Client: The target is a WYL domain-containing protein from Bacillota: MRIISKPIEMIAWFPTKNQPRPLRFRIQQPDESYQVVQVHRVQEVRKERLAGIDSFVFRCESEIDNQLQLYELKYLIRECRWLLYKM

The starting nanobody, numbered sequentially along its chain: QVQLVESGGGLVQAEGSLRLSCLVSGDVSADAVMGWYRQAPGKQREFVARIIVLGSKNYADSVRGRFTISKDNSKKTLYLQMGSLQPEDTAVYYCRLVDKGEYWGQGTQVTVSS

The predicted pose of the binder on its target:
């Protein structure tokens, strides 16, 4: 997978404890259109701390147009921001 | 510098099939939008199909169910499989790519005879 680190708009569930659960997100395309992606499955979640910056990385899969797509989402904890990290 | 080269156009009988290819060269971002447009003589260029991030596909109503867009990242090639072709599908077909810039191919002629 290639690193994109593209900012996205996320709907996620935040339980009282533990990592957030991404549910669906919206991406603006280079042609200014929008794409909505449902997060069908989270395969793995890891917490990262790099240079004092905490994040969660989610290895995800979704079925899009009858094809399985694998990608990674990143949540920057202190910034409260979501990225489409890898695809 | 991104370059797009279409191929696969030609003359085909109605109800026939044709596969267009668009070879992409140069450095292209992973979230590039790629697609096909067409222009018939005396008409404005019109949208046919596109692939957007994570592989979602959009089609014009006039081709939905008959045309299939796909890409092969290992070959850096975008495809348009055209089935159930009709004379009104006759046009020059153009490959388009949008990432930081907008790029077009030279076009390939598709002619559908009755």
């Amino acid at each position: 997978m290639r690193i994109i680190s593209k900012p996205i708009e996320m709907i996620a569930w935040f339980p009282t404890k533990n990592q957030p659960r991404p549910l669906r997100f919206r991406i603006q395309q280079p042609d200014e259109s929008y794409q909505v992606v449902q997060v069908h499955r989270v395969q793995e979640v890891r917490k990262e701390r790099l240079a004092g910056i905490d994040s969660f990385v989610f290895r995800c899969e979704s079925e899009i147009d009858n094809q399985l797509q694998l990608y990674e989402l990143k949540y920057l904890i202190r910034e409260c921001r979501w990225l489409l990290y890898k695809m | 510098q991104v370059q797009l080269v279409e191929s696969g156009g030609g003359l085909v009988q109605a109800e026939g099939s044709l596969r267009l290819s668009c070879l992409v060269s140069g450095d292209v971002s992973a979230d590039a939008v790629m697609g096909w447009y067409r222009q018939a003589p005396g008409k404005q260029r019109e949208f046919v199909a596109r692939i957007i991030v994570l592989g979602s596909k959009n089609y014009a109503d006039s081709v939905r169910g008959r045309f299939t867009i796909s890409k092969d990242n290992s070959k850096k090639t975008l495809y348009l499989q055209m089935g159930s072709l009709q004379p009104e599908d006759t046009a020059v077909y153009y490959c388009r790519l949008v990432d930081k810039g907008e790029y077009w191919g030279q076009g390939t002629q598709v002619t559908v005879s009755s």

Consultant: All structures and outcomes here are computed rather than measured, with each effect coming from a comparison of predicted interfaces.

Client: What does V28Q do in the binder's CDR1?

Consultant: It ranks about the same, so the starting design stays. V28 only grazes the target's R2, while Q28 makes a backbone hydrogen bond to it. That bond to a loop near the chain's end seems to add little.

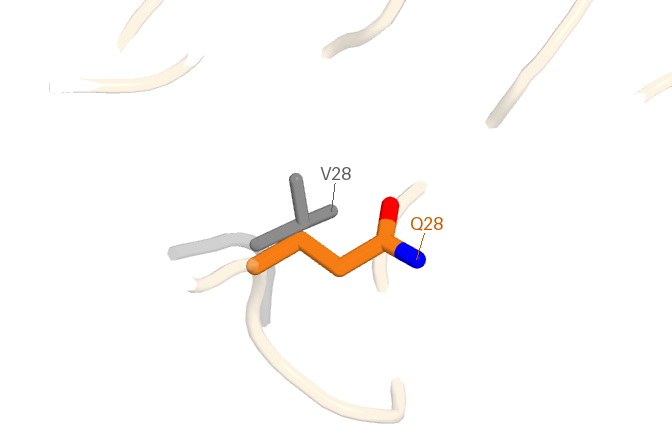
V28Q, with the old side chain gray and the new one orange; target residues, blue in close-ups, are too distant to be drawn here. Each close-up shows one of several predicted models, with close polar atoms joined by dashes; some don't hold up in repeat predictions, and the text doesn't count them.

Client: What about V53I+S56A, both in CDR2?

Consultant: The pair ranks better and becomes the working design. I53 keeps valine's contacts with the target's I27, Q29, Q35 and M87, and adds packing on L84 and a backbone hydrogen bond to Q29. A56, like the serine, only brushes the target's Q35, I64 and D65. A longer side chain may fill the hydrophobic patch more fully, but neither mutation can be credited separately.

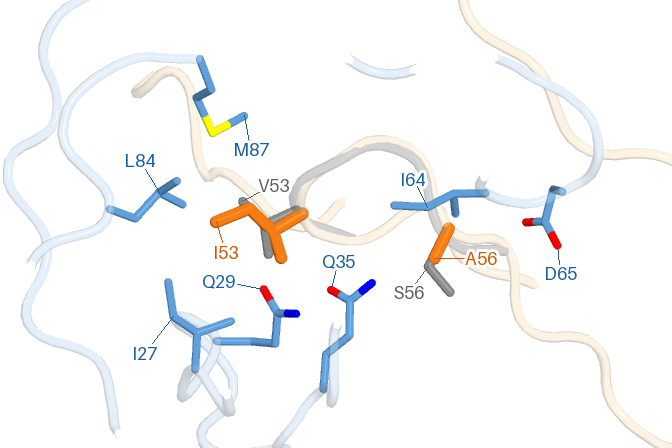
V53I+S56A with target residues I27, Q29, Q35, I64, D65, L84 and M87.

Client: And I52T, in the same loop?

Consultant: Predicted binding is stronger, and T52 joins the working design. I52 merely rests against the target's Q35, whereas threonine hydrogen-bonds to it and packs on both Q29 and Q35. Its hydroxyl probably suits these polar glutamines better than pure hydrocarbon does. Nearby contacts shift too: the binder's I53 trades L84 and M87 for K6, and its L54 trades V37 for F25.

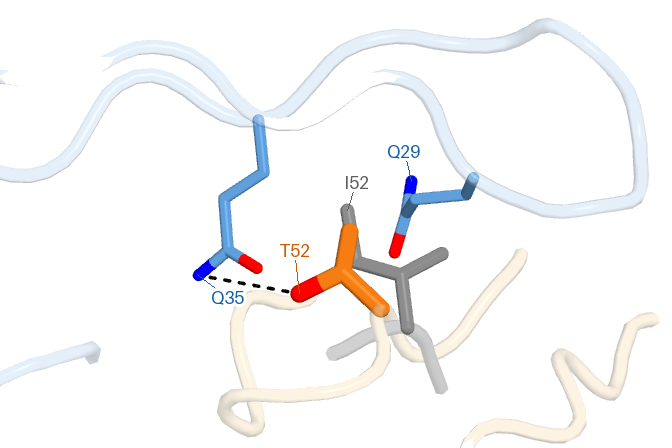
I52T with the target's Q29 and Q35.

Client: How does A30Y fare in CDR1?

Consultant: It ranks worse, so alanine stays. Tyrosine keeps alanine's packing on the target's R2 and adds a hydrogen bond to it, but the binder's R50 stops packing on the target's S33. The bulky ring may nudge the binder out of position, so an added hydrogen bond need not be a net gain.

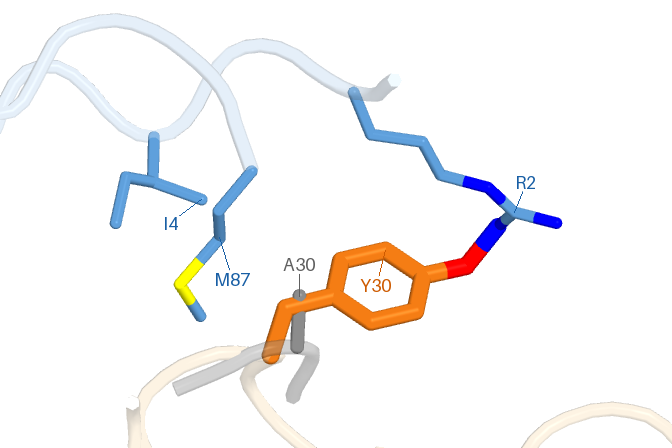
A30Y with the target's R2, I4 and M87.

Client: What happens with V98I in CDR3?

Consultant: Predicted binding weakens, and the mutation is dropped. Both side chains lie against the target's P30 and D31. With isoleucine, the binder's I53 and L54 gain some packing, but its V33 loses the target's D31 and its R50 no longer packs on S33. The extra carbon may hold that target loop away from the neighbouring binder residues.

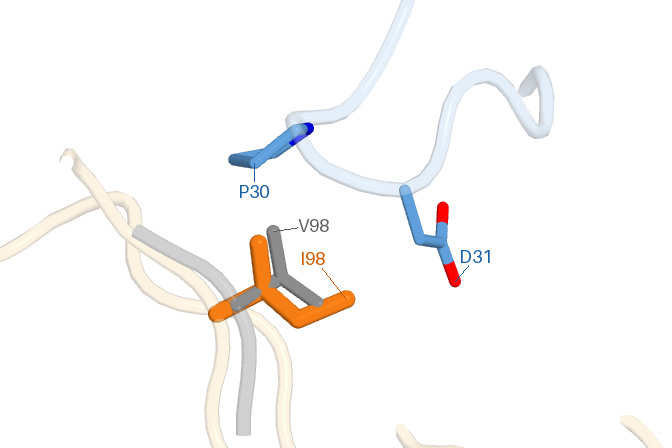
V98I with the target's P30 and D31.

Client: Suppose CDR1 takes A30Y+V33H?

Consultant: That ranks far worse, and neither is kept. Y30 now has no lasting contact with the target. H33 hydrogen-bonds to the target's Q29 and packs on Q29 and P30, but lacks valine's contact with D31. The binder's own D31 also loses its salt bridge to the target's K6. Since A30Y alone costs less, histidine probably adds to the harm, at least in this pairing.

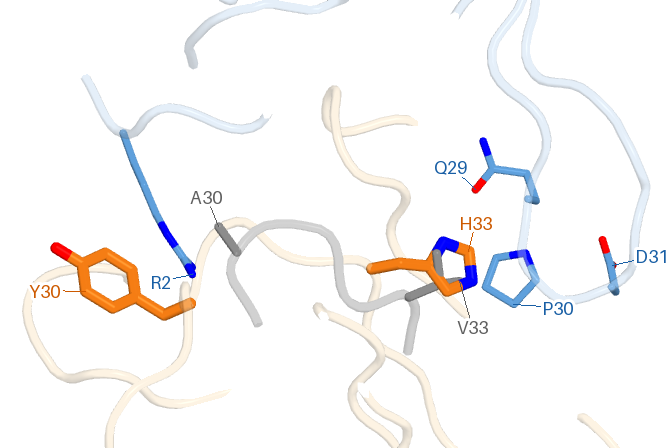
A30Y+V33H with the target's R2, Q29, P30 and D31.

Client: What comes of N58Q in CDR2?

Consultant: It ranks better, and the working design takes it on. N58 has no stable contact with the target, while Q58 hydrogen-bonds to the backbone of the target's Y34. Glutamine carries the same amide one carbon farther out, which appears to be the reach needed to meet that strand.

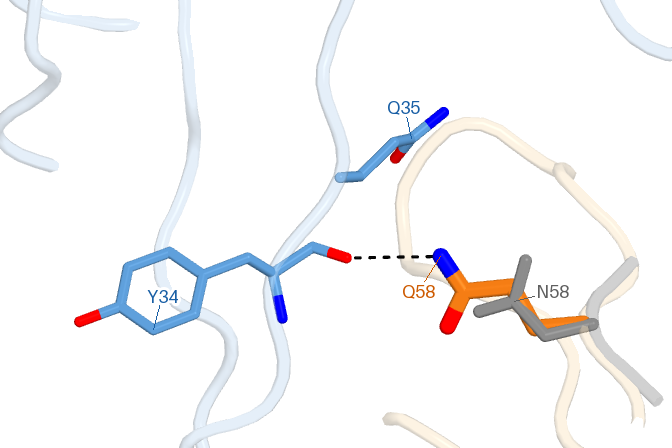
N58Q with the target's Y34 and Q35.

Client: How about V33I in CDR1?

Consultant: The ranking is essentially unchanged, so valine stays. Isoleucine covers the same target residues, Q29, P30 and D31, while the binder's I53 trades I27 for Q29 and P30. Like valine, isoleucine branches at its first side-chain carbon, which may let it sit the same way.

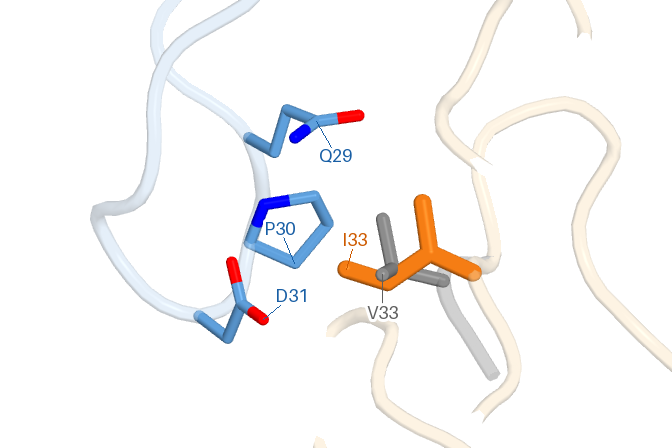
V33I with the target's Q29, P30 and D31.

Client: What does the CDR2 pair L54F+K57H do?

Consultant: Predicted binding is weaker, and both are set aside. L54 packs on the target's F25, I27, L84 and M87, with a backbone hydrogen bond to Q35. F54 spreads onto V37, I64, Q69 and Y71, but loses that bond and I27, and the binder's I53 loses I27 too. H57 keeps lysine's backbone hydrogen bond to the target's D65, though histidine is mostly uncharged. The ring's fit or the lost charge could be responsible; this step cannot separate them.

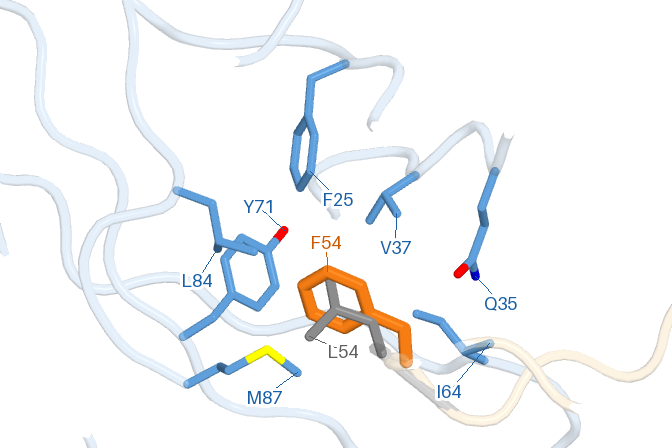
L54F from the pair, with the target's F25, Q35, V37, I64, Y71, L84 and M87.

Client: And L54S on its own?

Consultant: It ranks far worse, so leucine remains. Serine hydrogen-bonds to the target's Q35 and still touches M87, but gives up F25, I27 and L84. A small polar side chain presumably leaves this hydrophobic patch uncovered, and the bond does not make up for it.

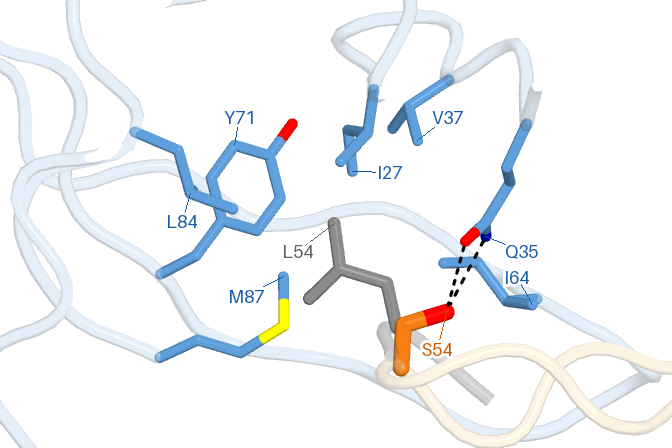
L54S with the target's I27, Q35, V37, I64, Y71, L84 and M87.

Client: Next door, what about I53L?

Consultant: There is no real change in rank, and I53 stays. Leucine keeps the packing on the target's K6 and M87 and the backbone hydrogen bond to Q29, while swapping I27 for packing on Q29. The binder's L54 picks up V37 and Y71. Either hydrophobic shape seems to serve here.

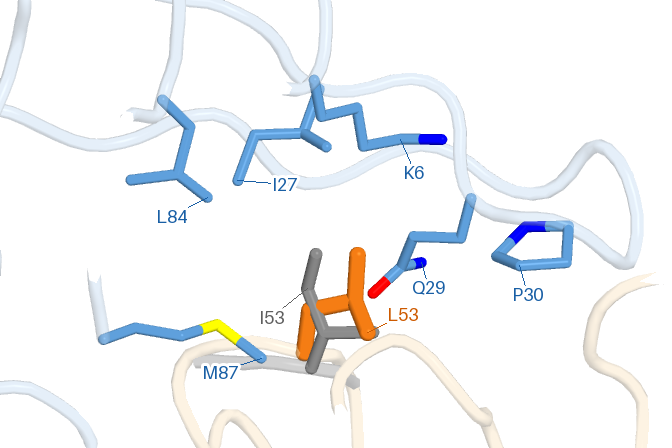
I53L with the target's K6, I27, Q29, P30, L84 and M87.

Client: What is the effect of R50K in CDR2?

Consultant: The design ranks worse, so arginine is retained. Lysine preserves the salt bridge to the target's D31 and the hydrogen bond to S33, but not the packing on S33. The binder's Q58 also loses its bond to Y34, and its V33 and A56 lose packing. Charge alone seems insufficient: arginine's broad, flat tip may help seat the surrounding residues.

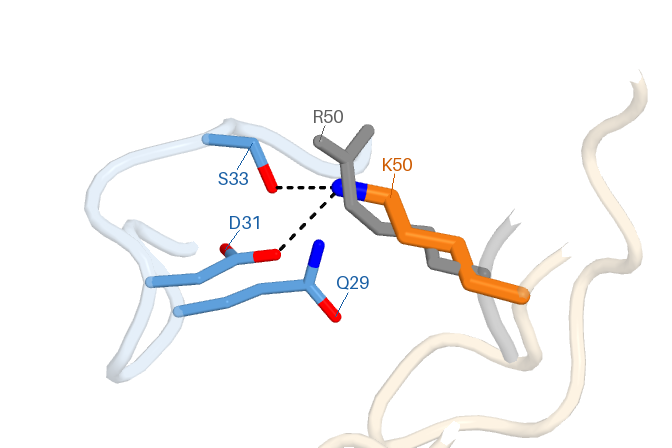
R50K with the target's Q29, D31 and S33.

Client: How does T52I+V98I compare, spanning CDR2 and CDR3?

Consultant: Predicted binding is much weaker, and the working design stands. I52 still packs on the target's Q29 and Q35 but cannot make threonine's hydrogen bond. I98 touches the target's P30 but not D31, and the binder's V33 loses Q29 and D31. Earlier steps favored threonine at 52 and valine at 98 separately, so both mutations probably contribute.

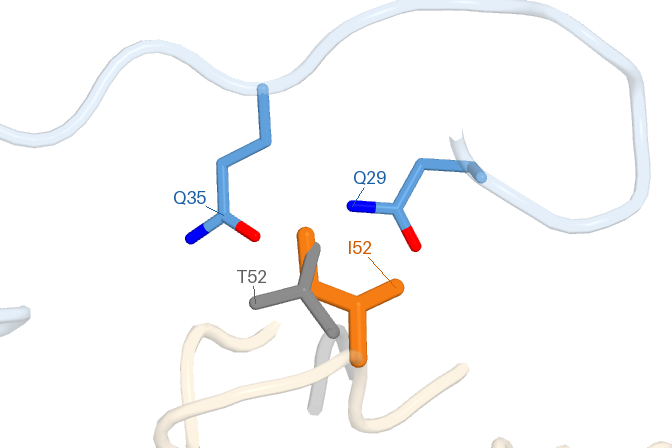
T52I from the pair, with the target's Q29 and Q35.

Client: What about V98L?

Consultant: It ranks worse and is not carried forward. Leucine packs on the target's P30 and D31 as valine does, but the binder's V33 loses the target's D31, and its I53 moves from I27 to Q29. Isoleucine at 98 costs V33 the same contact, suggesting little room for anything larger than valine.

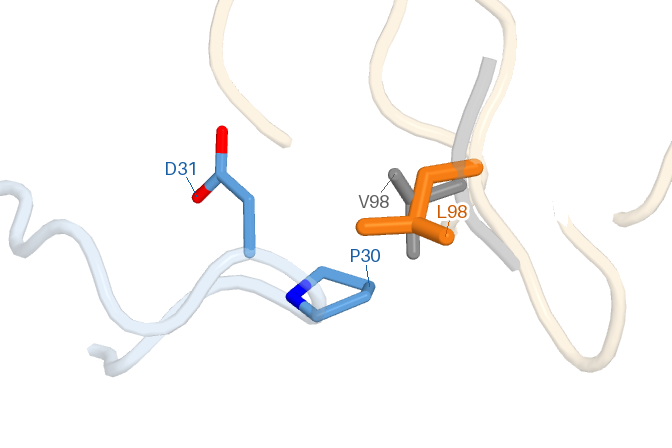
V98L with the target's P30 and D31.

Client: And R50E?

Consultant: This ranks far worse, and R50 stays. The prediction cannot place the binder reliably, so there are no new contacts to read. Glutamate would put a negative charge where arginine pairs with the target's acidic D31, probably turning attraction into repulsion.

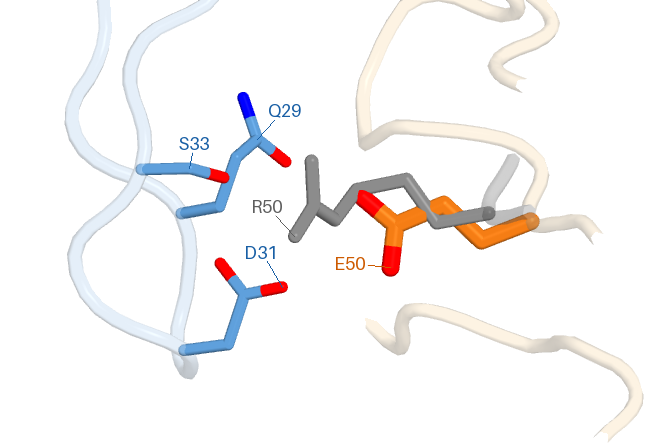
R50E with the target's Q29, D31 and S33.

Client: What happens with L54Y+V98K?

Consultant: Predicted binding drops sharply, and neither mutation is adopted. Y54 keeps the target's I27, L84 and M87 but loses F25 and the backbone hydrogen bond to Q35. K98 packs on the target's P30 and D31 like valine, without forming a salt bridge. The binder's K57 swaps its backbone bond to D65 for a salt bridge, and its A30 leaves R2. Both new side chains may be too large, though their shares are unknown.

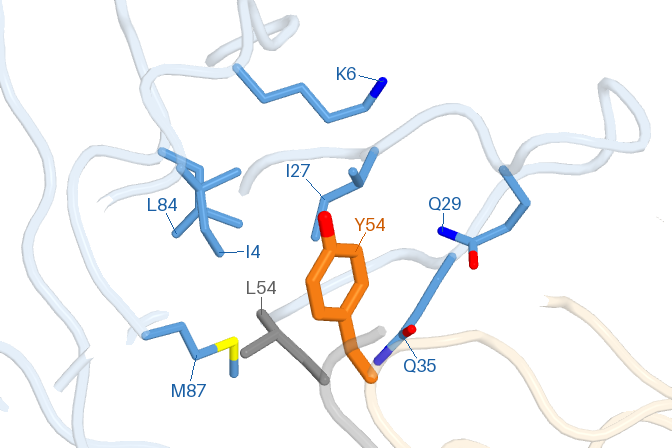
L54Y from the pair, with the target's I4, K6, I27, Q29, Q35, L84 and M87.

Client: How does V33L do in CDR1?

Consultant: It ranks far worse, so valine is kept. Leucine touches the same target residues, Q29, P30 and D31. The binder's V98 loses the target's D31, while its R96 gains a salt bridge there. These contacts do not explain so large a drop. Since isoleucine is tolerated, branching close to the backbone may matter more than size.

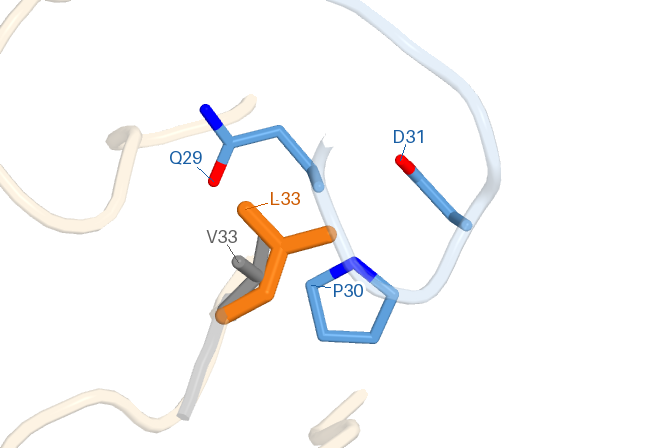
V33L with the target's Q29, P30 and D31.

Client: Which design is best overall?

Consultant: The one carrying I52T+V53I+S56A+N58Q, all in CDR2. It ranks far better than the start, with moderate confidence in its predicted interface.

Its sequence is: QVQLVESGGGLVQAEGSLRLSCLVSGDVSADAVMGWYRQAPGKQREFVARITILGAKQYADSVRGRFTISKDNSKKTLYLQMGSLQPEDTAVYYCRLVDKGEYWGQGTQVTVSS

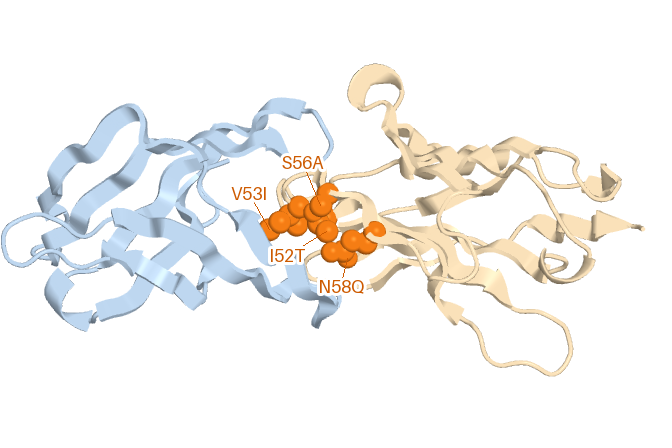
The final complex, with the target pale blue, the binder pale orange and side chains that differ from the start as orange spheres.

Client: So what does this target want from a binder?

Consultant: The predictions favor a CDR2 that pairs a hydrophobic tip with well-placed polar groups. Binder position 54 does best as leucine against the target's F25, I27, L84 and M87, with isoleucine or leucine beside it at 53. Arginine at 50 meets the target's D31 and S33, threonine at 52 hydrogen-bonds to Q35, and glutamine at 58 reaches the backbone of Y34. A56 and K57 add contacts with the target's Q35 and D65, though neither is tested alone.

Against the target's Q29, P30 and D31, the predictions favor compact hydrophobic side chains: valine or isoleucine at binder position 33, and valine at 98. Alanine does better than tyrosine at 30, beside the target's R2.

They argue most strongly against glutamate at 50, serine at 54 and leucine at 33, and also against lysine at 50 and larger residues at 98. Aromatic rings at 33 and 54 fare poorly, but appear only alongside other mutations. Extra contacts are not enough in themselves: a new one seems to help only when the binder stays well seated around it.